The target is Csm2 from Marinitoga, a protein of the type III-A CRISPR system, and the sequence here may cover just one domain of it.

Target sequence: MSIDNVVNRIKNLKTFEDYDTEQMIKDAEIIAETAHKNGAKTNQIRKIHTHITKIYSAVSSRNLEDNIIPQDIKDEILFIKPLIAYNTVRNSNLSDLKRVLDPSIDKIKSIKSFEKFKKFYDSIVAYFKFYEENNKVNYKGGKR

Its site is a largely helical surface, with a hydrophobic middle bordered by charged side chains. The binder is a nanobody, numbered sequentially along its chain and not by an antibody scheme. Every structure and binding outcome here is a computed prediction, and none has been measured.

Starting nanobody: EVQLVESGGGLVQAGGSLRLSCVASGITLRNSLNAWYRQPPGNERDWVATIKDGEAAYADSVKGRFTVSRDNAKNTLYLQMNSLEPEDTATYYCWDFKSKIWGQGTLVTVSS

A model of the two together, with the target as the first chain:
Amino acid sequence: MSIDNVVNRIKNLKTFEDYDTEQMIKDAEIIAETAHKNGAKTNQIRKIHTHITKIYSAVSSRNLEDNIIPQDIKDEILFIKPLIAYNTVRNSNLSDLKRVLDPSIDKIKSIKSFEKFKKFYDSIVAYFKFYEENNKVNYKGGKR
Amino acid sequence: EVQLVESGGGLVQAGGSLRLSCVASGITLRNSLNAWYRQPPGNERDWVATIKDGEAAYADSVKGRFTVSRDNAKNTLYLQMNSLEPEDTATYYCWDFKSKIWGQGTLVTVSS
Repeated sequence: MSIDNVVNRIKNLKTFEDYDTEQMIKDAEIIAETAHKNGAKTNQIRKIHTHITKIYSAVSSRNLEDNIIPQDIKDEILFIKPLIAYNTVRNSNLSDLKRVLDPSIDKIKSIKSFEKFKKFYDSIVAYFKFYEENNKVNYKGGKR
Repeated sequence: EVQLVESGGGLVQAGGSLRLSCVASGITLRNSLNAWYRQPPGNERDWVATIKDGEAAYADSVKGRFTVSRDNAKNTLYLQMNSLEPEDTATYYCWDFKSKIWGQGTLVTVSS
């Protein structure tokens, strides 16, 4: 239910830039908690994050003035989908993450929309680390 | 010299089948992530299928109709496309993640 709502919200965006930031942060927590409960591992989440961060660095190192994504950057964004798909085939615990990210990538139309998408994924990673670390700290405390 | 060459595109009626090939030279496809993408007329290129280590994954729009495979002896990536629909009309490209190269593309036109 909650992941379905996140997916539908993203599919209804015209561009990722239009994602309400407060709702995006709430959605990022839902995604991270779901991935953690499904047994996702930090290294799986970080492989995707490393690629996104490399793209962000490439965008930031350029003096882009017109909000238009250069073709080589568009190609790197296109590679996110097969990277997710491959990791999901090997480990179904990332299937809900894929369900969210695939339509998200479709909404990346500009530099601003990519930057918002980067913030979204950063938030997912941050919450995932919180749930992983909280689980270690609270292991004896008996979270379900 | 590194090159990917797609072939097998053409005109087909809805419900028909085509098999696309992508022959690699100068690189070895084995142990790399390989993918098919397609670009419909007037639209952006989008992911279709990927394969690595004998495991394949598909975009939702093509699941059950398309099959990606790789013949390592021939260094060739394949896309078997069945139950074709007019919305499958596109230029199809193969991609190798390690070398980061595209092929030139092969046009598939599906008529109703």

At the outset, the binder's Leu33 in CDR1 and Lys52 in CDR2 lie against target Tyr86. Also in CDR2, Thr50 meets target Pro82, Ala57 meets Ala85, and Glu55 reaches Val89 and Arg90. In CDR3, Trp95 touches target Phe79 and Lys100 pairs with Glu76. Framework residues Tyr37, Asp46, Trp47 and Trp102 add further contacts. Each mutant is made from, and compared with, the best design so far, called the baseline.

Is swapping Lys52 to His and Asp53 to Phe an improvement or a regression in predicted binding? A large regression. In the baseline, Lys52 rests on target Tyr86 and Asp53 only grazes it, whereas the mutant cannot be placed on the target with confidence. Two new rings may suit this stretch of CDR2 poorly, but their effects cannot be separated.

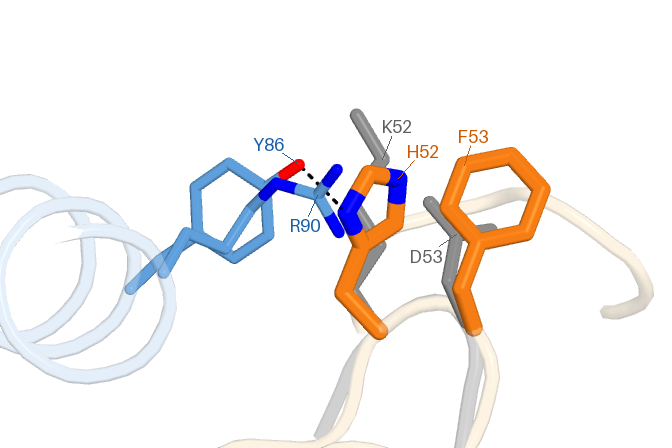
Lys52 to His and Asp53 to Phe beside target Tyr86 and Arg90, with old side chains in gray, new ones in orange and target residues in blue. Only one of the repeated predictions is pictured each time, with dashes for its possible hydrogen bonds; the description keeps to bonds found in a majority of the models.

Would ordering Thr50 to Arg give us a better binder? No, a far worse one is predicted. The small Thr50 sits against target Pro82, and with arginine no reliable binding arrangement emerges. A long, charged side chain probably has neither room nor a partner in this nonpolar spot.

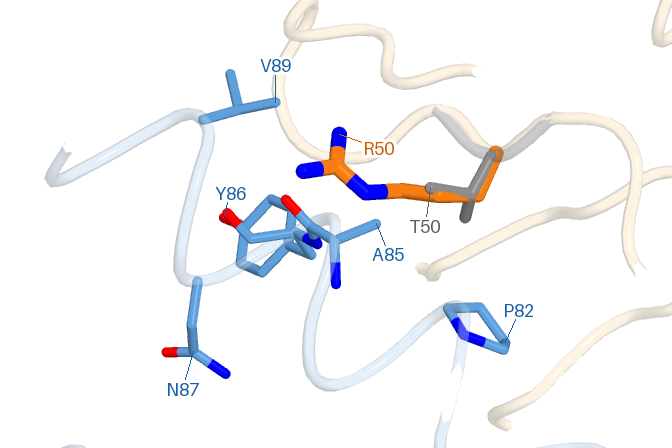
Thr50 to Arg, overlaid on the baseline's pose, with target Pro82, Ala85 and Tyr86.

Would Asp53 to Tyr be preferred for engaging the target? No, the baseline is expected to bind better. Asp53 hardly reaches target Tyr86, yet a tyrosine here leaves the binder's placement uncertain. So faint a contact does not explain the loss, though the ring might disturb the CDR2 turn.

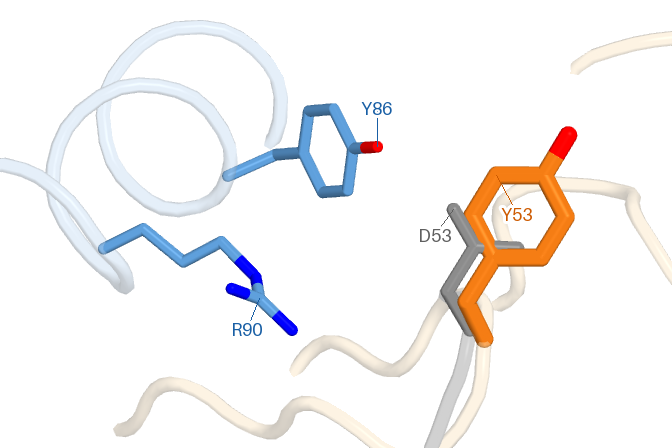
Asp53 to Tyr near target Tyr86 and Arg90.

Can a mutant with Asp53 to Trp and Ala57 to Leu out-bind the baseline? No, it falls far short in the prediction. Ala57 lies against target Ala85 and Asp53 skims Tyr86, and enlarging both leaves no trustworthy complex. Leucine may crowd the helix, or tryptophan may share tyrosine's difficulty at position 53.

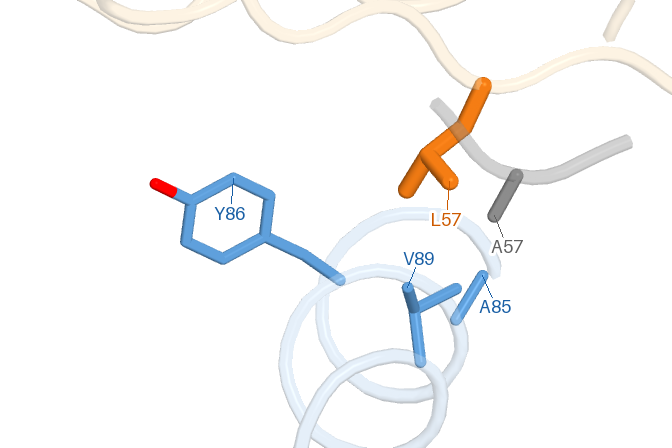
Ala57 to Leu with target Ala85, Tyr86 and Val89.

Is binding enhanced by Lys52 to Gly? No, it is predicted to be diminished. Glycine removes the side chain that lies on target Tyr86, and the binder's position becomes doubtful. Lysine's long hydrocarbon stem can pack against an aromatic ring, and losing that support, perhaps along with some loop rigidity, is a plausible cause.

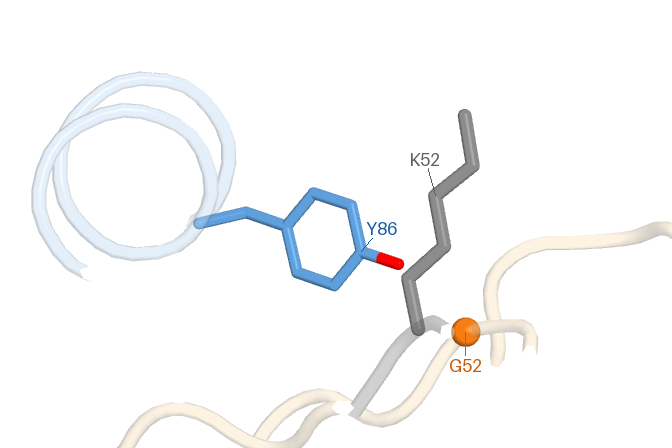
Lys52 to Gly beside target Tyr86.

Glu55 to Tyr with Lys100 to Asn: keep or toss? Toss, as computed binding worsens sharply. The swaps remove the charges behind two salt bridges, from Glu55 to target Arg90 and from Lys100 to target Glu76, and no convincing complex forms. We cannot tell whether either lost charge or the bulky tyrosine is responsible.

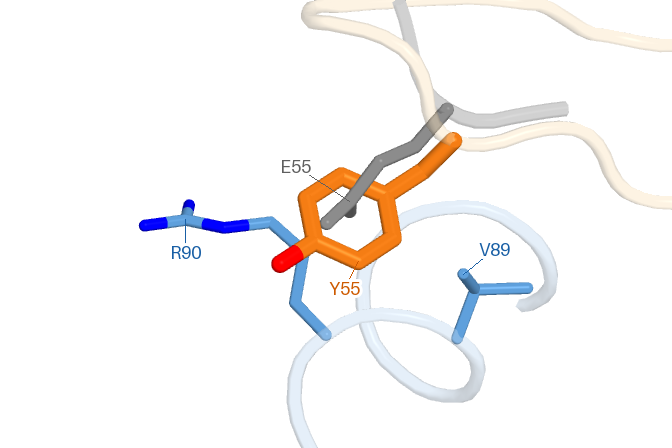
Glu55 to Tyr with target Val89 and Arg90.

Is Glu55 to Ile an improvement or a regression? An improvement, by prediction. Isoleucine gives up the salt bridge to target Arg90, but still packs against Val89 and Arg90 and now reaches Tyr86 too. A ring, a valine and an arginine's stem make a fairly greasy patch, so nonpolar packing seems worth more here than an ion pair. Ile55 joins the baseline.

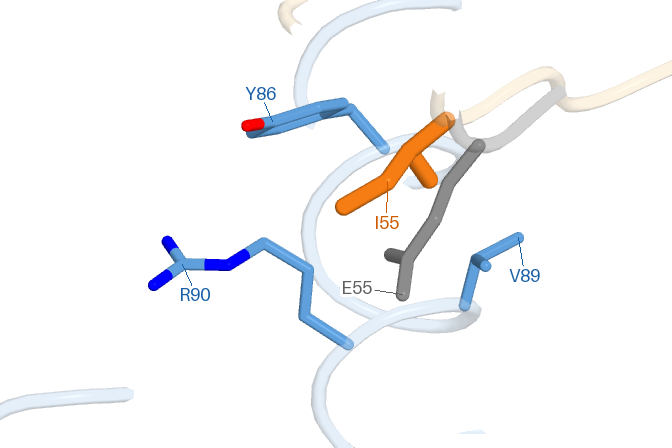
Glu55 to Ile with target Tyr86, Val89 and Arg90.

Would ordering Lys52 to Thr with Tyr58 to Val buy a better binder? No, the expected binding is much worse. These CDR2 swaps shorten the lysine lying on target Tyr86 and replace a tyrosine that just brushes target Lys98, leaving no dependable fit. The first fits what glycine suggests about position 52, but the second may also contribute.

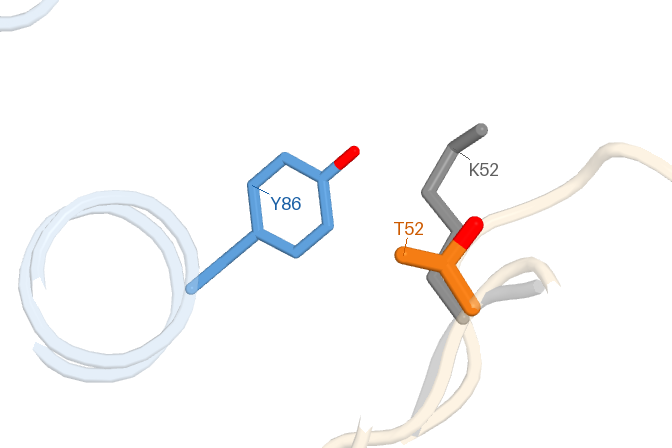
Lys52 to Thr beside target Tyr86.

Would Arg30 to Gly be preferred over the baseline? No, neither is predicted to bind better. This CDR1 position makes no lasting contact with the target as either arginine or glycine, which likely explains why so drastic a swap matters so little. Arg30 stays.

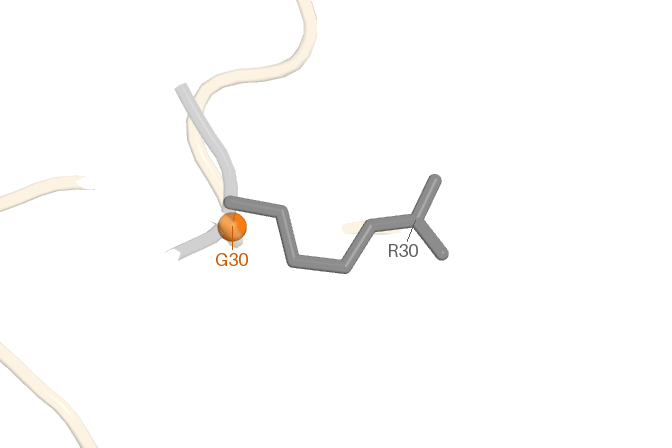
Arg30 to Gly, with no target residue near enough to be drawn.

Can Leu33 to Phe together with Asp53 to Asn out-bind the baseline? Yes, the prediction says it can. By now Leu33 touches both target Phe79 and Tyr86, and phenylalanine keeps both contacts, while Asn53 grazes Tyr86 just as aspartate does. Elsewhere, Lys52 gains a backbone hydrogen bond with target Tyr86, CDR3's Phe97 settles onto Pro82, and the binder's Arg45 leaves Leu78. A ring may fill the space by the two target aromatics better, though this mutant cannot divide the credit. Both swaps are carried forward.

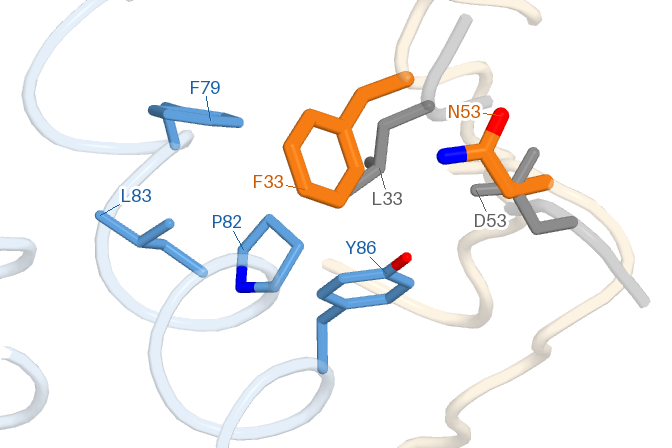
Leu33 to Phe and Asp53 to Asn with target Phe79, Pro82, Leu83 and Tyr86.

Is binding enhanced by returning Phe33 to Leu while swapping Phe97 to Met? No, modelled binding is greatly diminished. Leu33 keeps target Tyr86 but loses Phe79, and Met97 leaves Phe79 and Pro82 for a glancing touch on Leu83. Lys52's backbone hydrogen bond also goes. The binder's Tyr37 picks up Pro82 and its Trp95 picks up Phe79, apparently too little to make up for two missing rings.

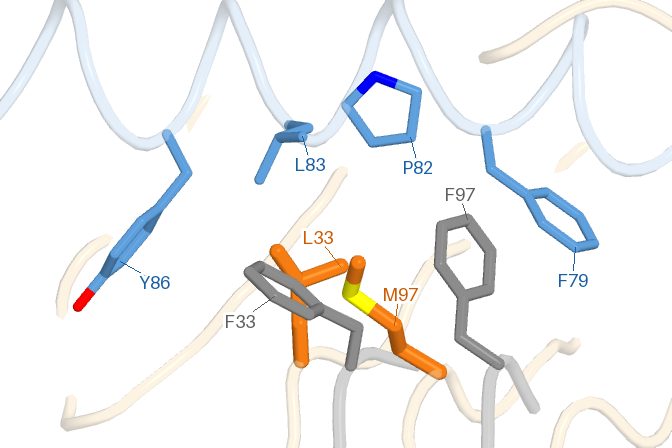
Phe33 to Leu and Phe97 to Met with target Phe79, Pro82, Leu83 and Tyr86.

Lys52 to Val: keep or toss? Toss, because predicted binding worsens. Valine still packs on target Tyr86, but the backbone hydrogen bond disappears. Merely touching that ring seems insufficient, and a short, branched side chain may hold the loop less favorably than lysine does.

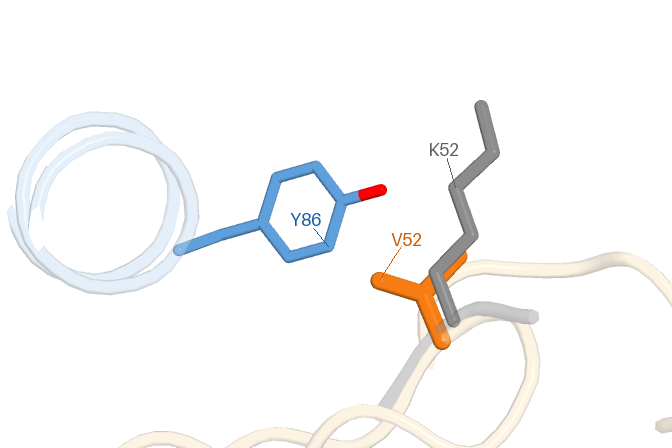
Lys52 to Val beside target Tyr86.

Is Phe97 to Met, on its own, an improvement or a regression? Neither; it is computed to perform on par, so Phe97 stays. Methionine keeps target Phe79 and releases Pro82 at no evident cost. The large loss when this swap accompanies Phe33 to Leu therefore points to position 33, either alone or in combination with 97.

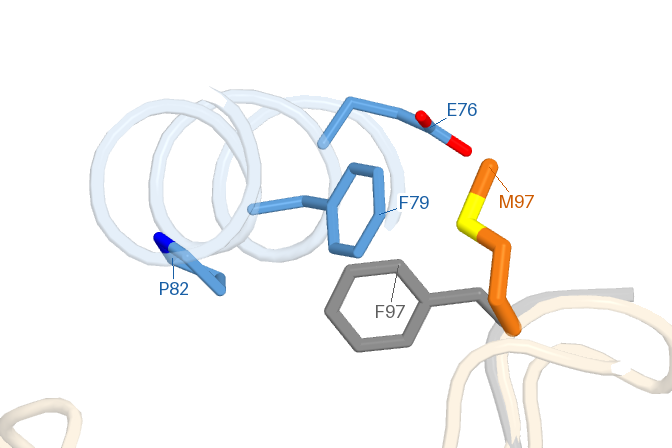
Phe97 to Met with target Glu76, Phe79 and Pro82.

Would ordering Phe97 to Leu give us a better binder? No, an equivalent one is expected, and the baseline stands. Like methionine, leucine holds on to target Phe79 and drops Pro82. Several hydrophobic shapes can apparently cover Phe79 from this position.

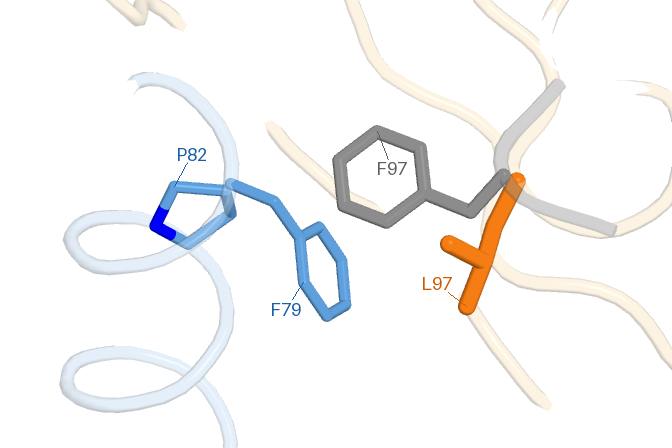
Phe97 to Leu with target Phe79 and Pro82.

Would Phe33 to Lys be preferred for engaging the target? No, the baseline is predicted to bind far better. With lysine replacing the ring that spans target Phe79 and Tyr86, the binder finds no credible placement. The likely cost is lost packing plus a charge forced into hydrophobic surroundings.

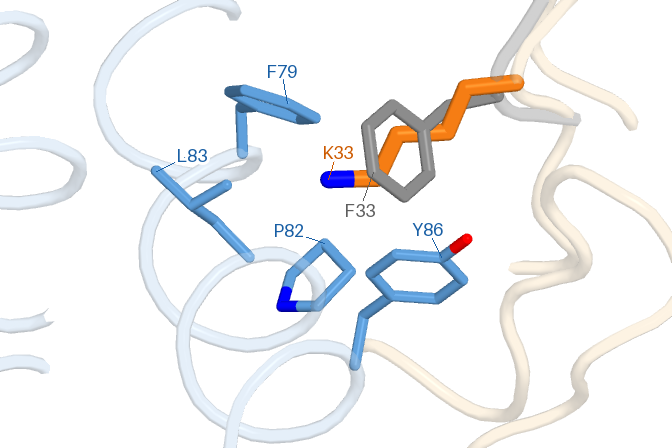
Phe33 to Lys, overlaid on the baseline's pose, with target Phe79, Pro82, Leu83 and Tyr86.

Can Lys52 to Thr with Ile55 to Pro out-bind the baseline? No, its modelled binding falls far short. Thr52 touches target Tyr86 without the backbone hydrogen bond, and Pro55 keeps only Val89, losing Tyr86 and Arg90. The binder's Phe33 also leaves Phe79 and its Thr50 leaves Pro82, while its Arg45 and Trp95 gain Leu78 and Phe79 respectively. This suggests that altering CDR2 shifts the whole binder, though neither swap can be singled out.

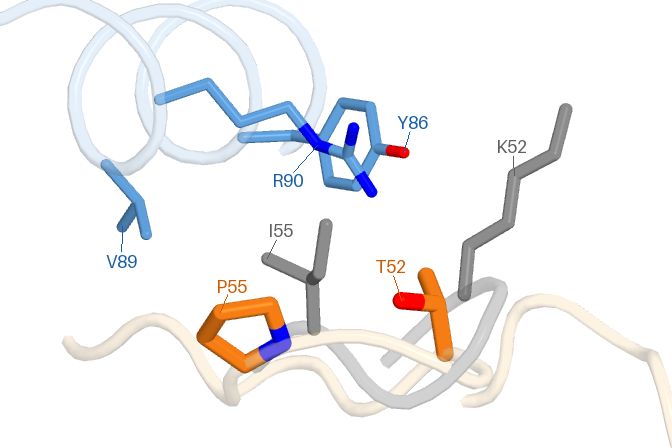
Ile55 to Pro and Lys52 to Thr with target Tyr86, Val89 and Arg90.

Is binding enhanced by Phe33 to Tyr? No, the prediction is essentially unaltered, and Phe33 remains. Tyrosine packs on target Phe79 and Tyr86 as phenylalanine does. The binder's Ala57 gains contact with Tyr86, while its Asp46 loses a salt bridge to target Lys81. The ring seems to be what counts, with the hydroxyl bringing no net benefit.

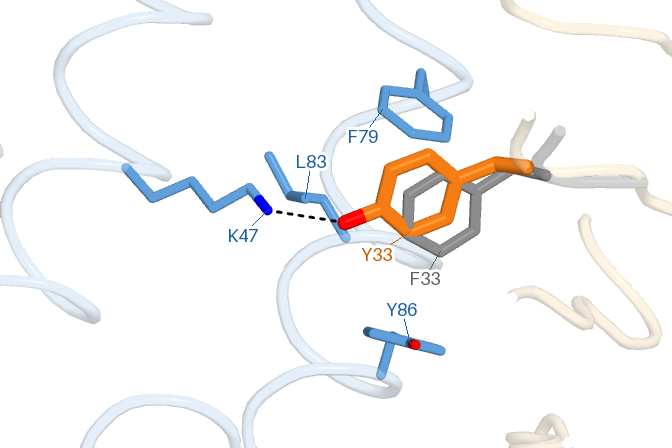
Phe33 to Tyr with target Lys47, Phe79, Leu83 and Tyr86.

Phe97 to Tyr: keep or toss? Keep, as predicted binding improves. Tyrosine retains target Phe79, trades Pro82 for His51, and forms a hydrogen bond with Glu76. Since methionine and leucine only tie, the gain plausibly comes from a ring that reaches the polar border with a hydroxyl. The binder's Lys63 also comes near target Lys98, a meeting of like charges that does not cancel the benefit.

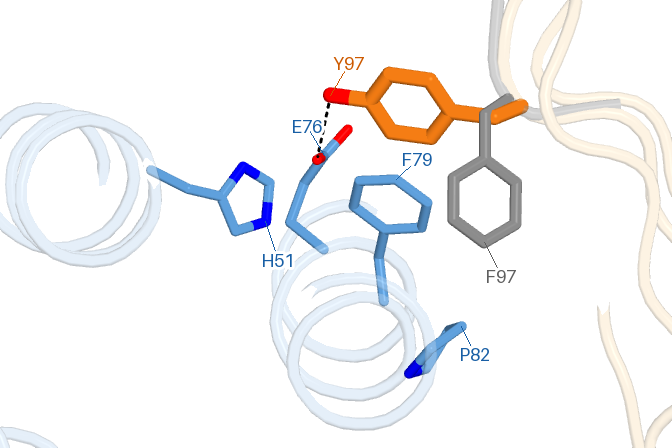
Phe97 to Tyr with target His51, Glu76, Phe79 and Pro82.

That mutant is the best design overall. It carries Leu33 to Phe, Asp53 to Asn, Glu55 to Ile and Phe97 to Tyr, and is predicted to bind far better than the starting nanobody, through a confidently modelled interface.

Final nanobody: EVQLVESGGGLVQAGGSLRLSCVASGITLRNSFNAWYRQPPGNERDWVATIKNGIAAYADSVKGRFTVSRDNAKNTLYLQMNSLEPEDTATYYCWDYKSKIWGQGTLVTVSS

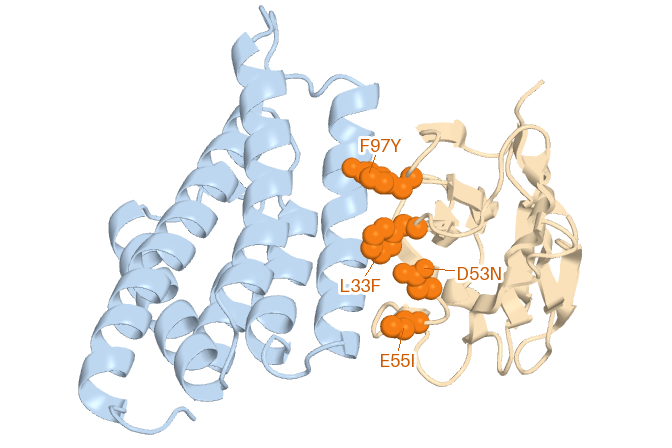
The whole final complex, with the target in pale blue, the binder in pale orange and side chains that differ from the start as orange spheres.

So what does this target want from a binder? The predictions favor close cover of its Phe79 and Tyr86. That means an aromatic ring, Phe or Tyr, at binder position 33, the long stem of lysine at 52, and isoleucine at 55 to span target Tyr86, Val89 and Arg90. At 97 several hydrophobic residues serve, but tyrosine does best, adding target His51 and Glu76.

Around this core, the binder's Tyr37 and Trp102 pack on target Leu78 and make hydrogen bonds, to the Leu78 backbone and Asp75 respectively, while Trp47 covers Lys81, Pro82 and Ala85. Salt bridges join binder Asp46 to target Lys81, Asp60 to Lys98, and Lys100 to Glu76, although none of these positions is tested alone.

The predictions favor leaving Thr50 and Ala57 small and position 53 small and polar, with the evidence at 57 coming only from a double mutant. They argue against arginine at 50, lysine at 33, aromatic rings at 53 and short side chains at 52, and they give reason for caution with proline at 55.